The target is DapX, a protein from Pseudomonadota; the sequence used here may cover only one domain. The binding site lies across several strands, a helical segment and neighboring loops, and mixes hydrophobic, polar and charged side chains. All structures and binding effects described here are computed, and none has been measured.

Target sequence: MNVISAGLDKSATDAANRAQNRASTTMDVQSAADDTGLPMLVVRGPFNVVWQRLPAALEKVGMKVTDSTRSQGNMAVTYKPLSDSDWQELGASDPGLASGDYKLQVGDLDNRSSLQFIDPKGHTLTQSQNDALVAVFQAAFSK

Starting antibody Fv: VH: QVQLVQSGAEVKKPGASVKVSCKAFGYTFTNYIMHWVRQAPGQGLEWVGWINGSSDDTNYAQKFQGRVTMTRDTSISTAYMELSRLRSDDTAVYYCARDQRPFQTFDIWGQGTMVTVSS VL: DIQMTQSPSSVSASVGDRVTIACRASESNTWFFNWYQQRPGKAPQLLIYAASNLVSGVPSRFSGSGSGTDFTLTINSLQPEDFATYYCQQSKNDTFTFGGGTKLEIK

Computed backbone of the complex, before any changes:
Amino acid sequence: MNVISAGLDKSATDAANRAQNRASTTMDVQSAADDTGLPMLVVRGPFNVVWQRLPAALEKVGMKVTDSTRSQGNMAVTYKPLSDSDWQELGASDPGLASGDYKLQVGDLDNRSSLQFIDPKGHTLTQSQNDALVAVFQAAFSK
Amino acid sequence: QVQLVQSGAEVKKPGASVKVSCKAFGYTFTNYIMHWVRQAPGQGLEWVGWINGSSDDTNYAQKFQGRVTMTRDTSISTAYMELSRLRSDDTAVYYCARDQRPFQTFDIWGQGTMVTVSS
Amino acid sequence: DIQMTQSPSSVSASVGDRVTIACRASESNTWFFNWYQQRPGKAPQLLIYAASNLVSGVPSRFSGSGSGTDFTLTINSLQPEDFATYYCQQSKNDTFTFGGGTKLEIK
Repeated sequence: MNVISAGLDKSATDAANRAQNRASTTMDVQSAADDTGLPMLVVRGPFNVVWQRLPAALEKVGMKVTDSTRSQGNMAVTYKPLSDSDWQELGASDPGLASGDYKLQVGDLDNRSSLQFIDPKGHTLTQSQNDALVAVFQAAFSK
Repeated sequence: QVQLVQSGAEVKKPGASVKVSCKAFGYTFTNYIMHWVRQAPGQGLEWVGWINGSSDDTNYAQKFQGRVTMTRDTSISTAYMELSRLRSDDTAVYYCARDQRPFQTFDIWGQGTMVTVSS
Repeated sequence: DIQMTQSPSSVSASVGDRVTIACRASESNTWFFNWYQQRPGKAPQLLIYAASNLVSGVPSRFSGSGSGTDFTLTINSLQPEDFATYYCQQSKNDTFTFGGGTKLEIK
């Protein structure tokens, strides 16, 4: 299993540029799959930064953190879909997720972080649902 | 292929310490948490603790607190578990297992290391 | 820590039988409730995750159910390769707990 996504290549050897870009840029969000083929979002940023910014980004997209365990990298979130006009104001489309309680797993991928959702029925998102969240979280991290 | 390869069997006297190694192949070691699980002969599985591959944060089962130390060496993709003040009831097979997220499953296990504590 | 009570501790059954194994947890956490199979002399292998989801390649004769604190693993029409020990496992608050195991033996 591998993660296949443009921009995830660690071939860049300029540590000074990575550190500077981490501090000064809007986080890029891409869709990928983990080692076992399960969908994930990849956010361009170290775990500590992404973890700190996630509650605010989640609230912008209708997700409220109700519990978190940083040492395990997970958050419990409650999702209530935004209105169509609120999605348009965010600059994204409704991702089509059911309302309810989700578990969010955040993984440490060196200078990137993964986000994986478990839906209320205990399943990871489909690849199509995961892909729909790219623009959503790209917008949420940009504000 | 993803696999975990552990160090060989150990025989120890009571009061000694043992350090078991677990080398990871085929995946990025620092992206995952590693667990240690033991099994005494004829008995069930007992969780010992975990170590984060990137941060070296740890958490140990209360039973082992103060006697177990988990470390890792990221340059060789290897996790270690050291158990001190060994007793005869520490005789067990010790497994390492990778934590596959998001469901917190132990998806890849090492082959196990038999540790025998006898006087 | 979550307390896990698994029953029965052993069961004798014949090929073709149906077997049900129960696990009761002191606290609820369905998302992180899993079942493992361990064949003699081997490391455990994951069978079921999040209470009811079969790992890819696990035969459909295996099923998991339950929510809250009560969970079951069911094996329909036992096959010779199913004679093993089965463990439930759950995690909460950074700790992980296995049930005591159920040894399934050929009658």

Numbering is sequential along each chain. Binder residues carry VH or VL, and residues without a chain label belong to DapX. At the start, VH R101, VH P102 and VH F103 of CDR-H3 span the site from Q72 across Q105 and I118. VL W31 and VL F32 meet K103, while VL D94 reaches the helix at S71. Each round modifies the template, the best design so far.

## Round 1: VL W31R + F96L

With VL W31R + F96L, the modelled interface deteriorates sharply. The tryptophan rests against D101, K103 and I118, and the phenylalanine against Q72. The variant cannot be placed reliably. An arginine beside K103 may be repelled, but the two substitutions are not tested separately.

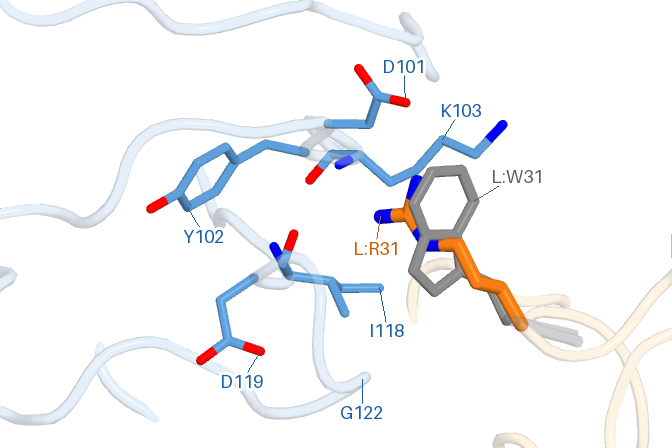
VL W31R, overlaid on the earlier pose near D101, K103 and I118, with the old side chain gray, the new one orange and target residues blue. Only one of the repeated predictions is pictured each time, with dashes for its possible hydrogen bonds; some don't hold up in repeat predictions, and the text doesn't count them.

## Round 2: VH F103I + VL D94K

VH F103I + VL D94K ranks far lower. In the template, VH F103 covers I118 and T124, and VL D94 hydrogen-bonds to S71 and Q72. No dependable pose emerges. Lysine cannot accept hydrogen bonds as aspartate does, a plausible cause, though the isoleucine may contribute.

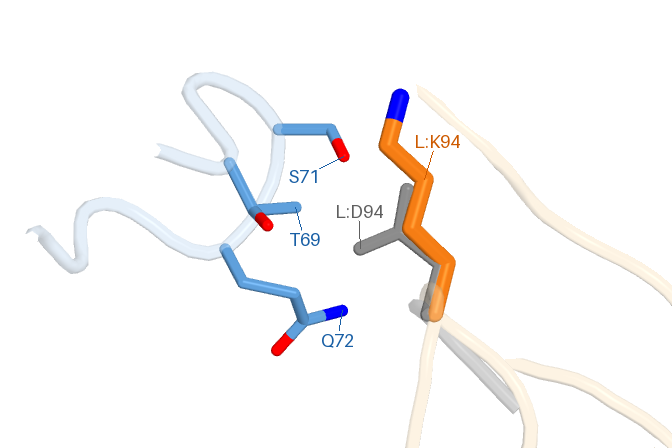
VL D94K, overlaid on the earlier pose beside T69, S71 and Q72.

## Round 3: VH I33L

The calculation disfavors VH I33L. The isoleucine only grazes S71 and Q72, and the variant's placement is uncertain, so contacts do not explain the result. Isoleucine's branching near the backbone may help support CDR-H1.

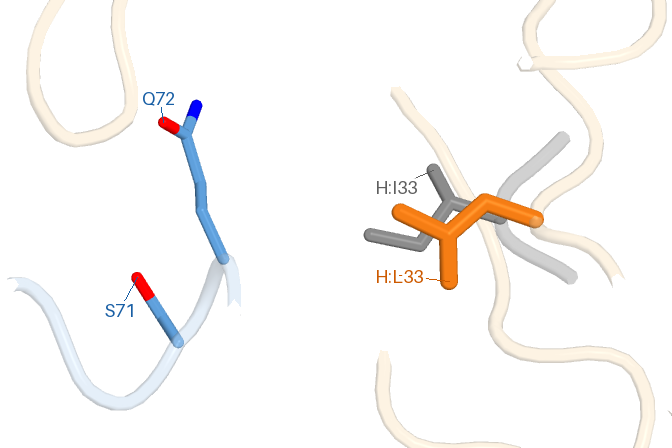
VH I33L near S71 and Q72.

## Round 4: VL F32L

VL F32L is predicted to be deleterious. The phenylalanine lies against K103, whereas the leucine variant has no trustworthy pose. A flat ring probably suits the lysine's long chain and positive charge better than a branched aliphatic group.

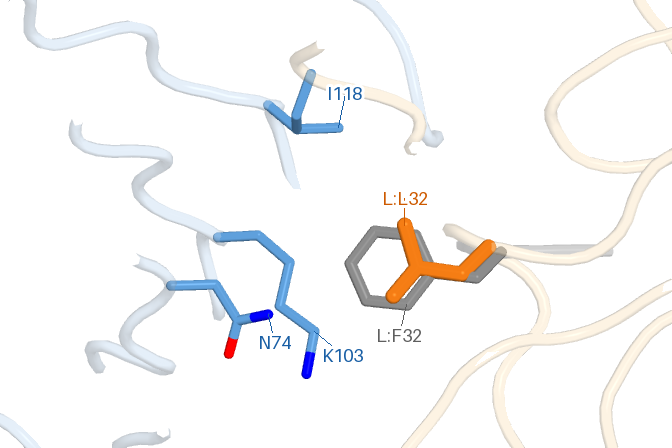
VL F32L with N74, K103 and I118.

## Round 5: VH W50S

VH W50S ranks about level with the template and is not carried forward. Tryptophan leans on S71 and Q72, while serine makes no consistent contact. Despite its size, this ring apparently adds little to predicted binding.

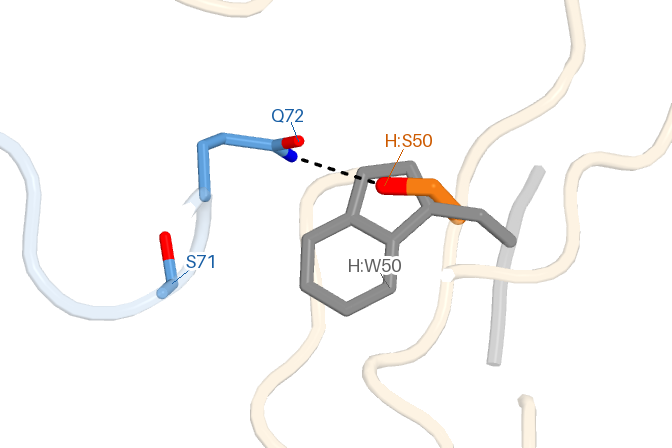
VH W50S beside S71 and Q72.

## Round 6: VH R98T + VL F96Y

The pair VH R98T + VL F96Y ranks lower. The template's arginine sits at the edge of contact with D35, and its phenylalanine touches Q72. The variant's pose is unresolved. Removing a positive charge near D35 or crowding a hydroxyl against Q72 could each be responsible.

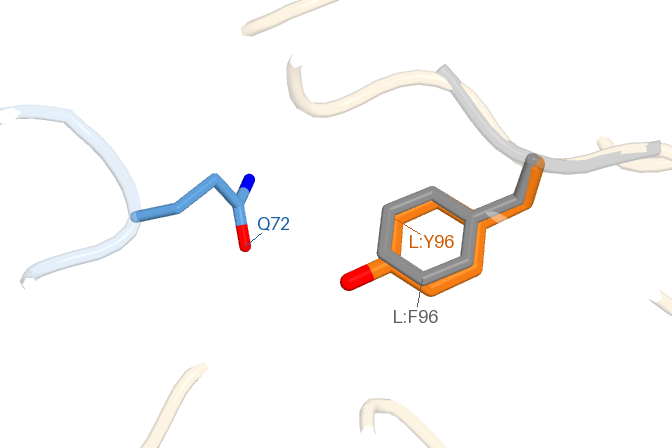
VL F96Y, overlaid on the earlier pose next to Q72.

## Round 7: VH N31H

VH N31H improves the modelled interface and enters the template. Asparagine only brushes D108, whereas histidine rests on L109 and hydrogen-bonds to D110. Its ring offers both a flat surface and polar nitrogens, which seems to suit adjacent hydrophobic and acidic residues.

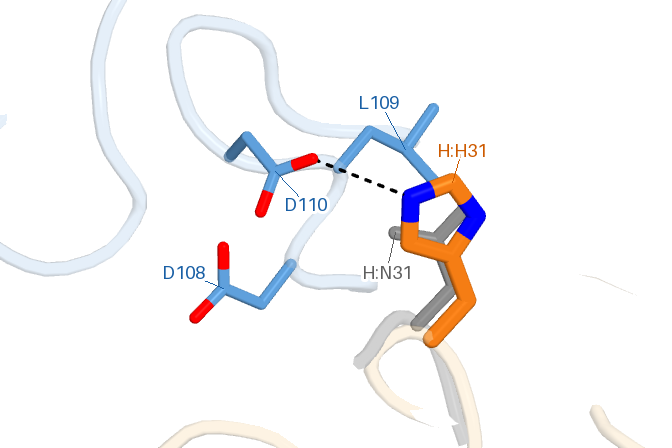
VH N31H with D108, L109 and D110.

## Round 8: VL N93G

VL N93G is strongly favored by the calculation and is kept. The asparagine has no lasting target contact, and glycine only skims T69 and Q72. Nearby, VH R101 gains a hydrogen bond to Q72, while VL D94 stops pressing against that residue. The benefit is probably indirect: glycine may let CDR-L3 settle more comfortably around the helix.

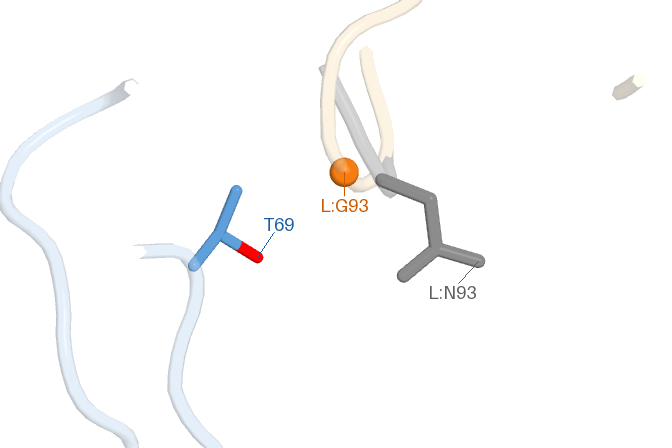
VL N93G near T69.

## Round 9: VL D94T

With VL D94T, the design ranks far lower. Aspartate's hydrogen bond to S71 gives way to glancing contacts with T69, S71 and Q72. VL W31 also loses a hydrogen bond to the D119 backbone, and VL F96 its contact with Q72. This single substitution suggests that the carboxylate helps seat VL as a whole.

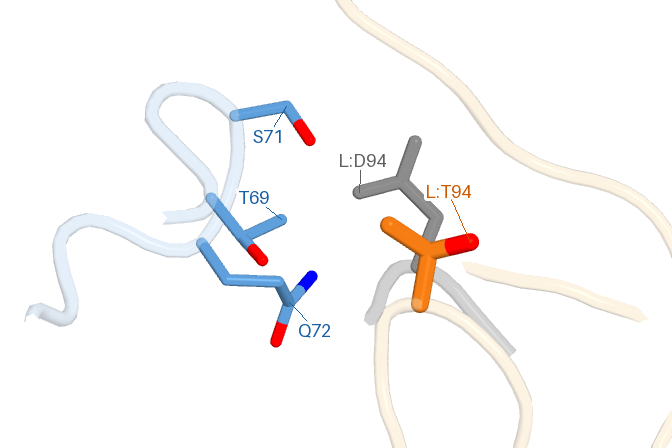
VL D94T with T69, S71 and Q72.

## Round 10: VH F103Q

VH F103Q is predicted to be neutral, so the template stands. Hydrophobic contact with I118 and T124 is exchanged for a hydrogen bond to the G122 backbone. Other binder residues gain contacts with D35, H123 and T124, but hydrogen bonds from VH H31 to D110 and VH R101 to Q72 disappear. The changes seem to cancel.

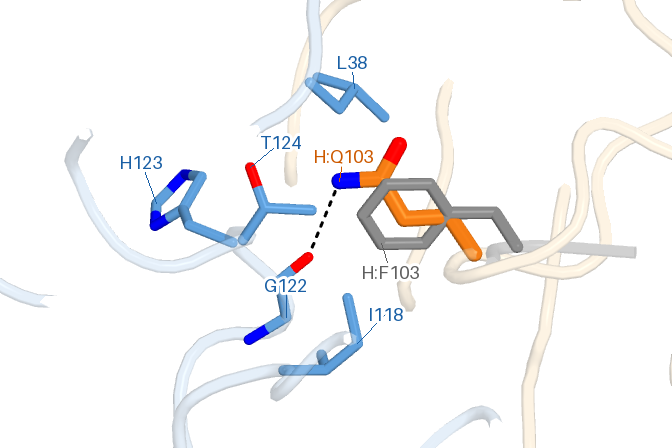
VH F103Q with I118, G122 and T124.

## Round 11: VH P102Y + VL D94K

The calculation heavily disfavors VH P102Y + VL D94K. The proline fits against Q105, Q116 and I118, and the aspartate bonds to S71; the variant finds no reliable placement. Tyrosine may be too bulky, but round 9 suggests that losing the aspartate could suffice.

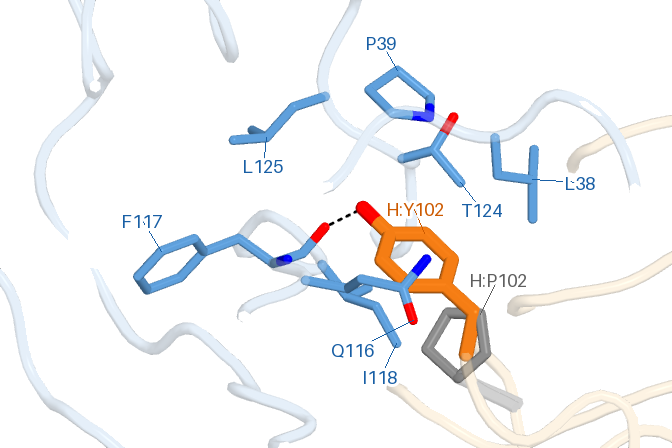
VH P102Y, overlaid on the earlier pose among L38, Q116 and I118.

## Round 12: VH P102V + VL W31F

Under VH P102V + VL W31F, the modelled interface deteriorates. Valine keeps Q116 and I118 but trades Q105 for L38. Phenylalanine retains I118 but loses K103 and the hydrogen bond to the D119 backbone, for which its ring has no donor. VH H31 also loses its bond to D110. Gains at D35 and T36 apparently fall short, and neither substitution can be singled out.

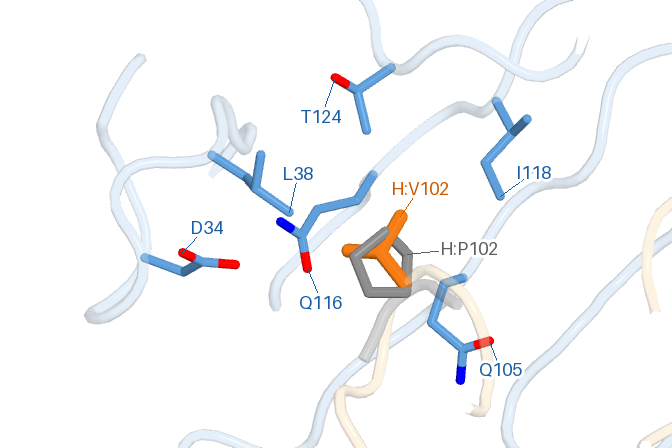
VH P102V with L38, Q105, Q116 and I118.

## Round 13: VH D56G + VL N29E

VH D56G + VL N29E is predicted to be beneficial, and both join the template. Neither position holds a target contact before or after. Elsewhere, VH T30 gains a hydrogen bond to D110, and VL W31 picks up N74 and M75 while releasing the D119 backbone. The loops may be readjusting, but each substitution's share is unknown.

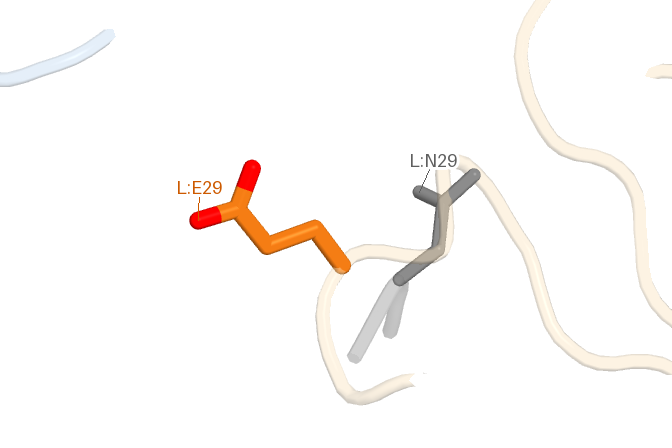
VL N29E, with the old binder overlaid on the new pose and no target residue close enough to draw.

## Round 14: VH N52S + P102A

VH N52S + P102A ranks lower. VH position 52 makes no regular contact either way, while alanine only just reaches the Q105, Q116 and I118 surface that proline covers. Its CDR-H3 neighbors rearrange, gaining hydrogen bonds to D34 and Q105 and contact with L38, although VH R101 no longer lies against Q105. Looser packing is a plausible cause, but the alanine is not tested alone.

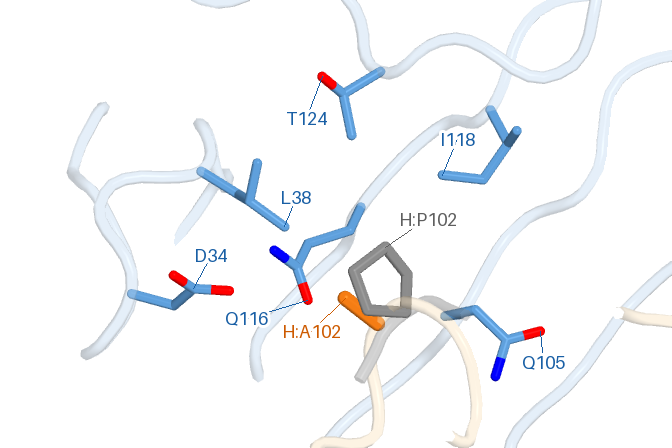
VH P102A with Q105, Q116 and I118.

## Round 15: VL W31T + D94Q

VL W31T + D94Q is predicted to be severely deleterious. The tryptophan now spans N74, M75, A76 and K103, and the aspartate bonds to S71. The variant's pose is too uncertain to interpret. Threonine probably cannot cover that surface, and glutamine changes both charge and reach at the helix.

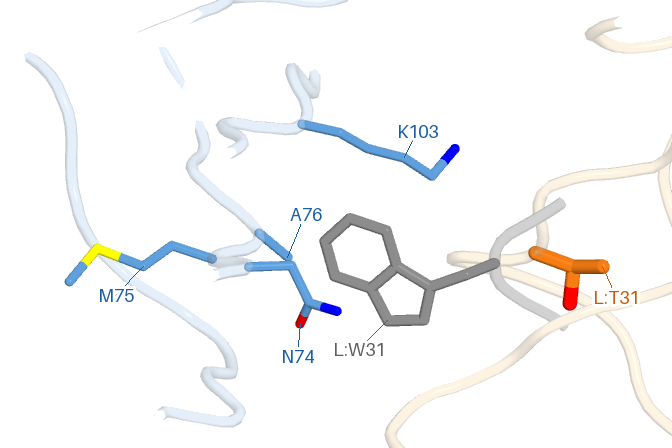
VL W31T with N74, M75, A76 and K103.

## Round 16: VL N53I

VL N53I leaves the ranking essentially unchanged and is not adopted. Both side chains make only marginal contact with G122 and H123, so added hydrophobicity appears to find little to bury.

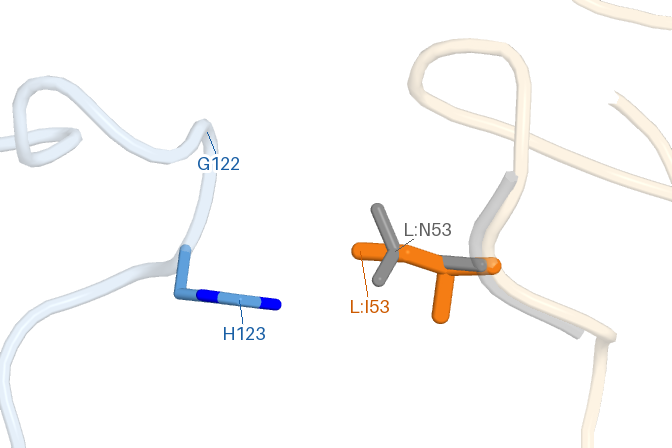
VL N53I near G122 and H123.

## Round 17: VL T30I

The calculation neither favors nor disfavors VL T30I, and the template stays. A faint contact with K103 vanishes, as does the hydrogen bond from VL D94 to S71. That bond alone therefore may not explain the aspartate's importance.

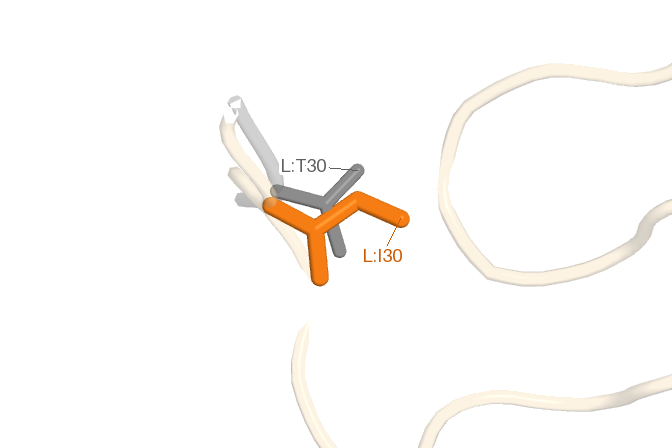
VL T30I, with no target residue close enough to draw.

## The final design and what DapX asks of a binder

The best design is the round 13 template, carrying VH N31H + D56G and VL N29E + N93G. It ranks far above the start, and its interface is predicted with confidence.

Final sequences: VH: QVQLVQSGAEVKKPGASVKVSCKAFGYTFTHYIMHWVRQAPGQGLEWVGWINGSSGDTNYAQKFQGRVTMTRDTSISTAYMELSRLRSDDTAVYYCARDQRPFQTFDIWGQGTMVTVSS VL: DIQMTQSPSSVSASVGDRVTIACRASESETWFFNWYQQRPGKAPQLLIYAASNLVSGVPSRFSGSGSGTDFTLTINSLQPEDFATYYCQQSKGDTFTFGGGTKLEIK

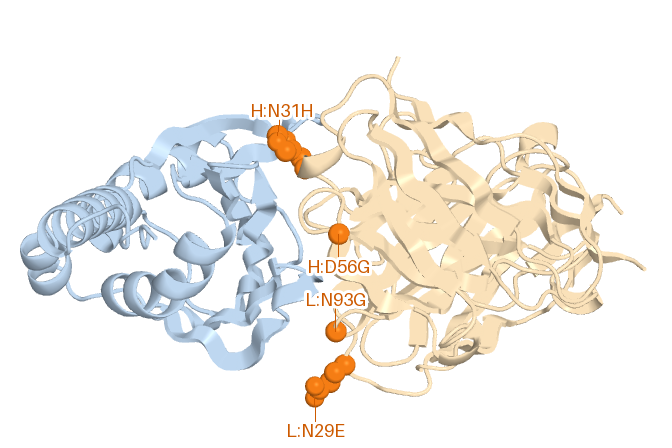
The final complex, with DapX pale blue, the binder pale orange and side chains that differ from the start as orange spheres.

The predictions favor aspartate at VL 94 facing the S71 helix, with glycine beside it at VL 93. They favor aromatic rings around K103: VL F32 on direct evidence, and VL W31 on the evidence of paired substitutions. Paired rounds also support keeping VL F96 against Q72, VH R98 near D35 (a salt bridge in the final model), and the compact VH P102 on Q105, Q116 and I118. VH R101 hydrogen-bonds to Q72 and Q105 but is never varied. At the L109 and D110 edge, histidine is preferred to asparagine at VH 31. VH G56 and VL E29 are favored together, without steady contacts of their own.

VH 50, VH 103, VL 30 and VL 53 each tolerate the one replacement tried alone. The calculations argue against replacing VL D94, shrinking the CDR-L1 aromatics, resizing VH P102 or making even the conservative substitution VH I33L.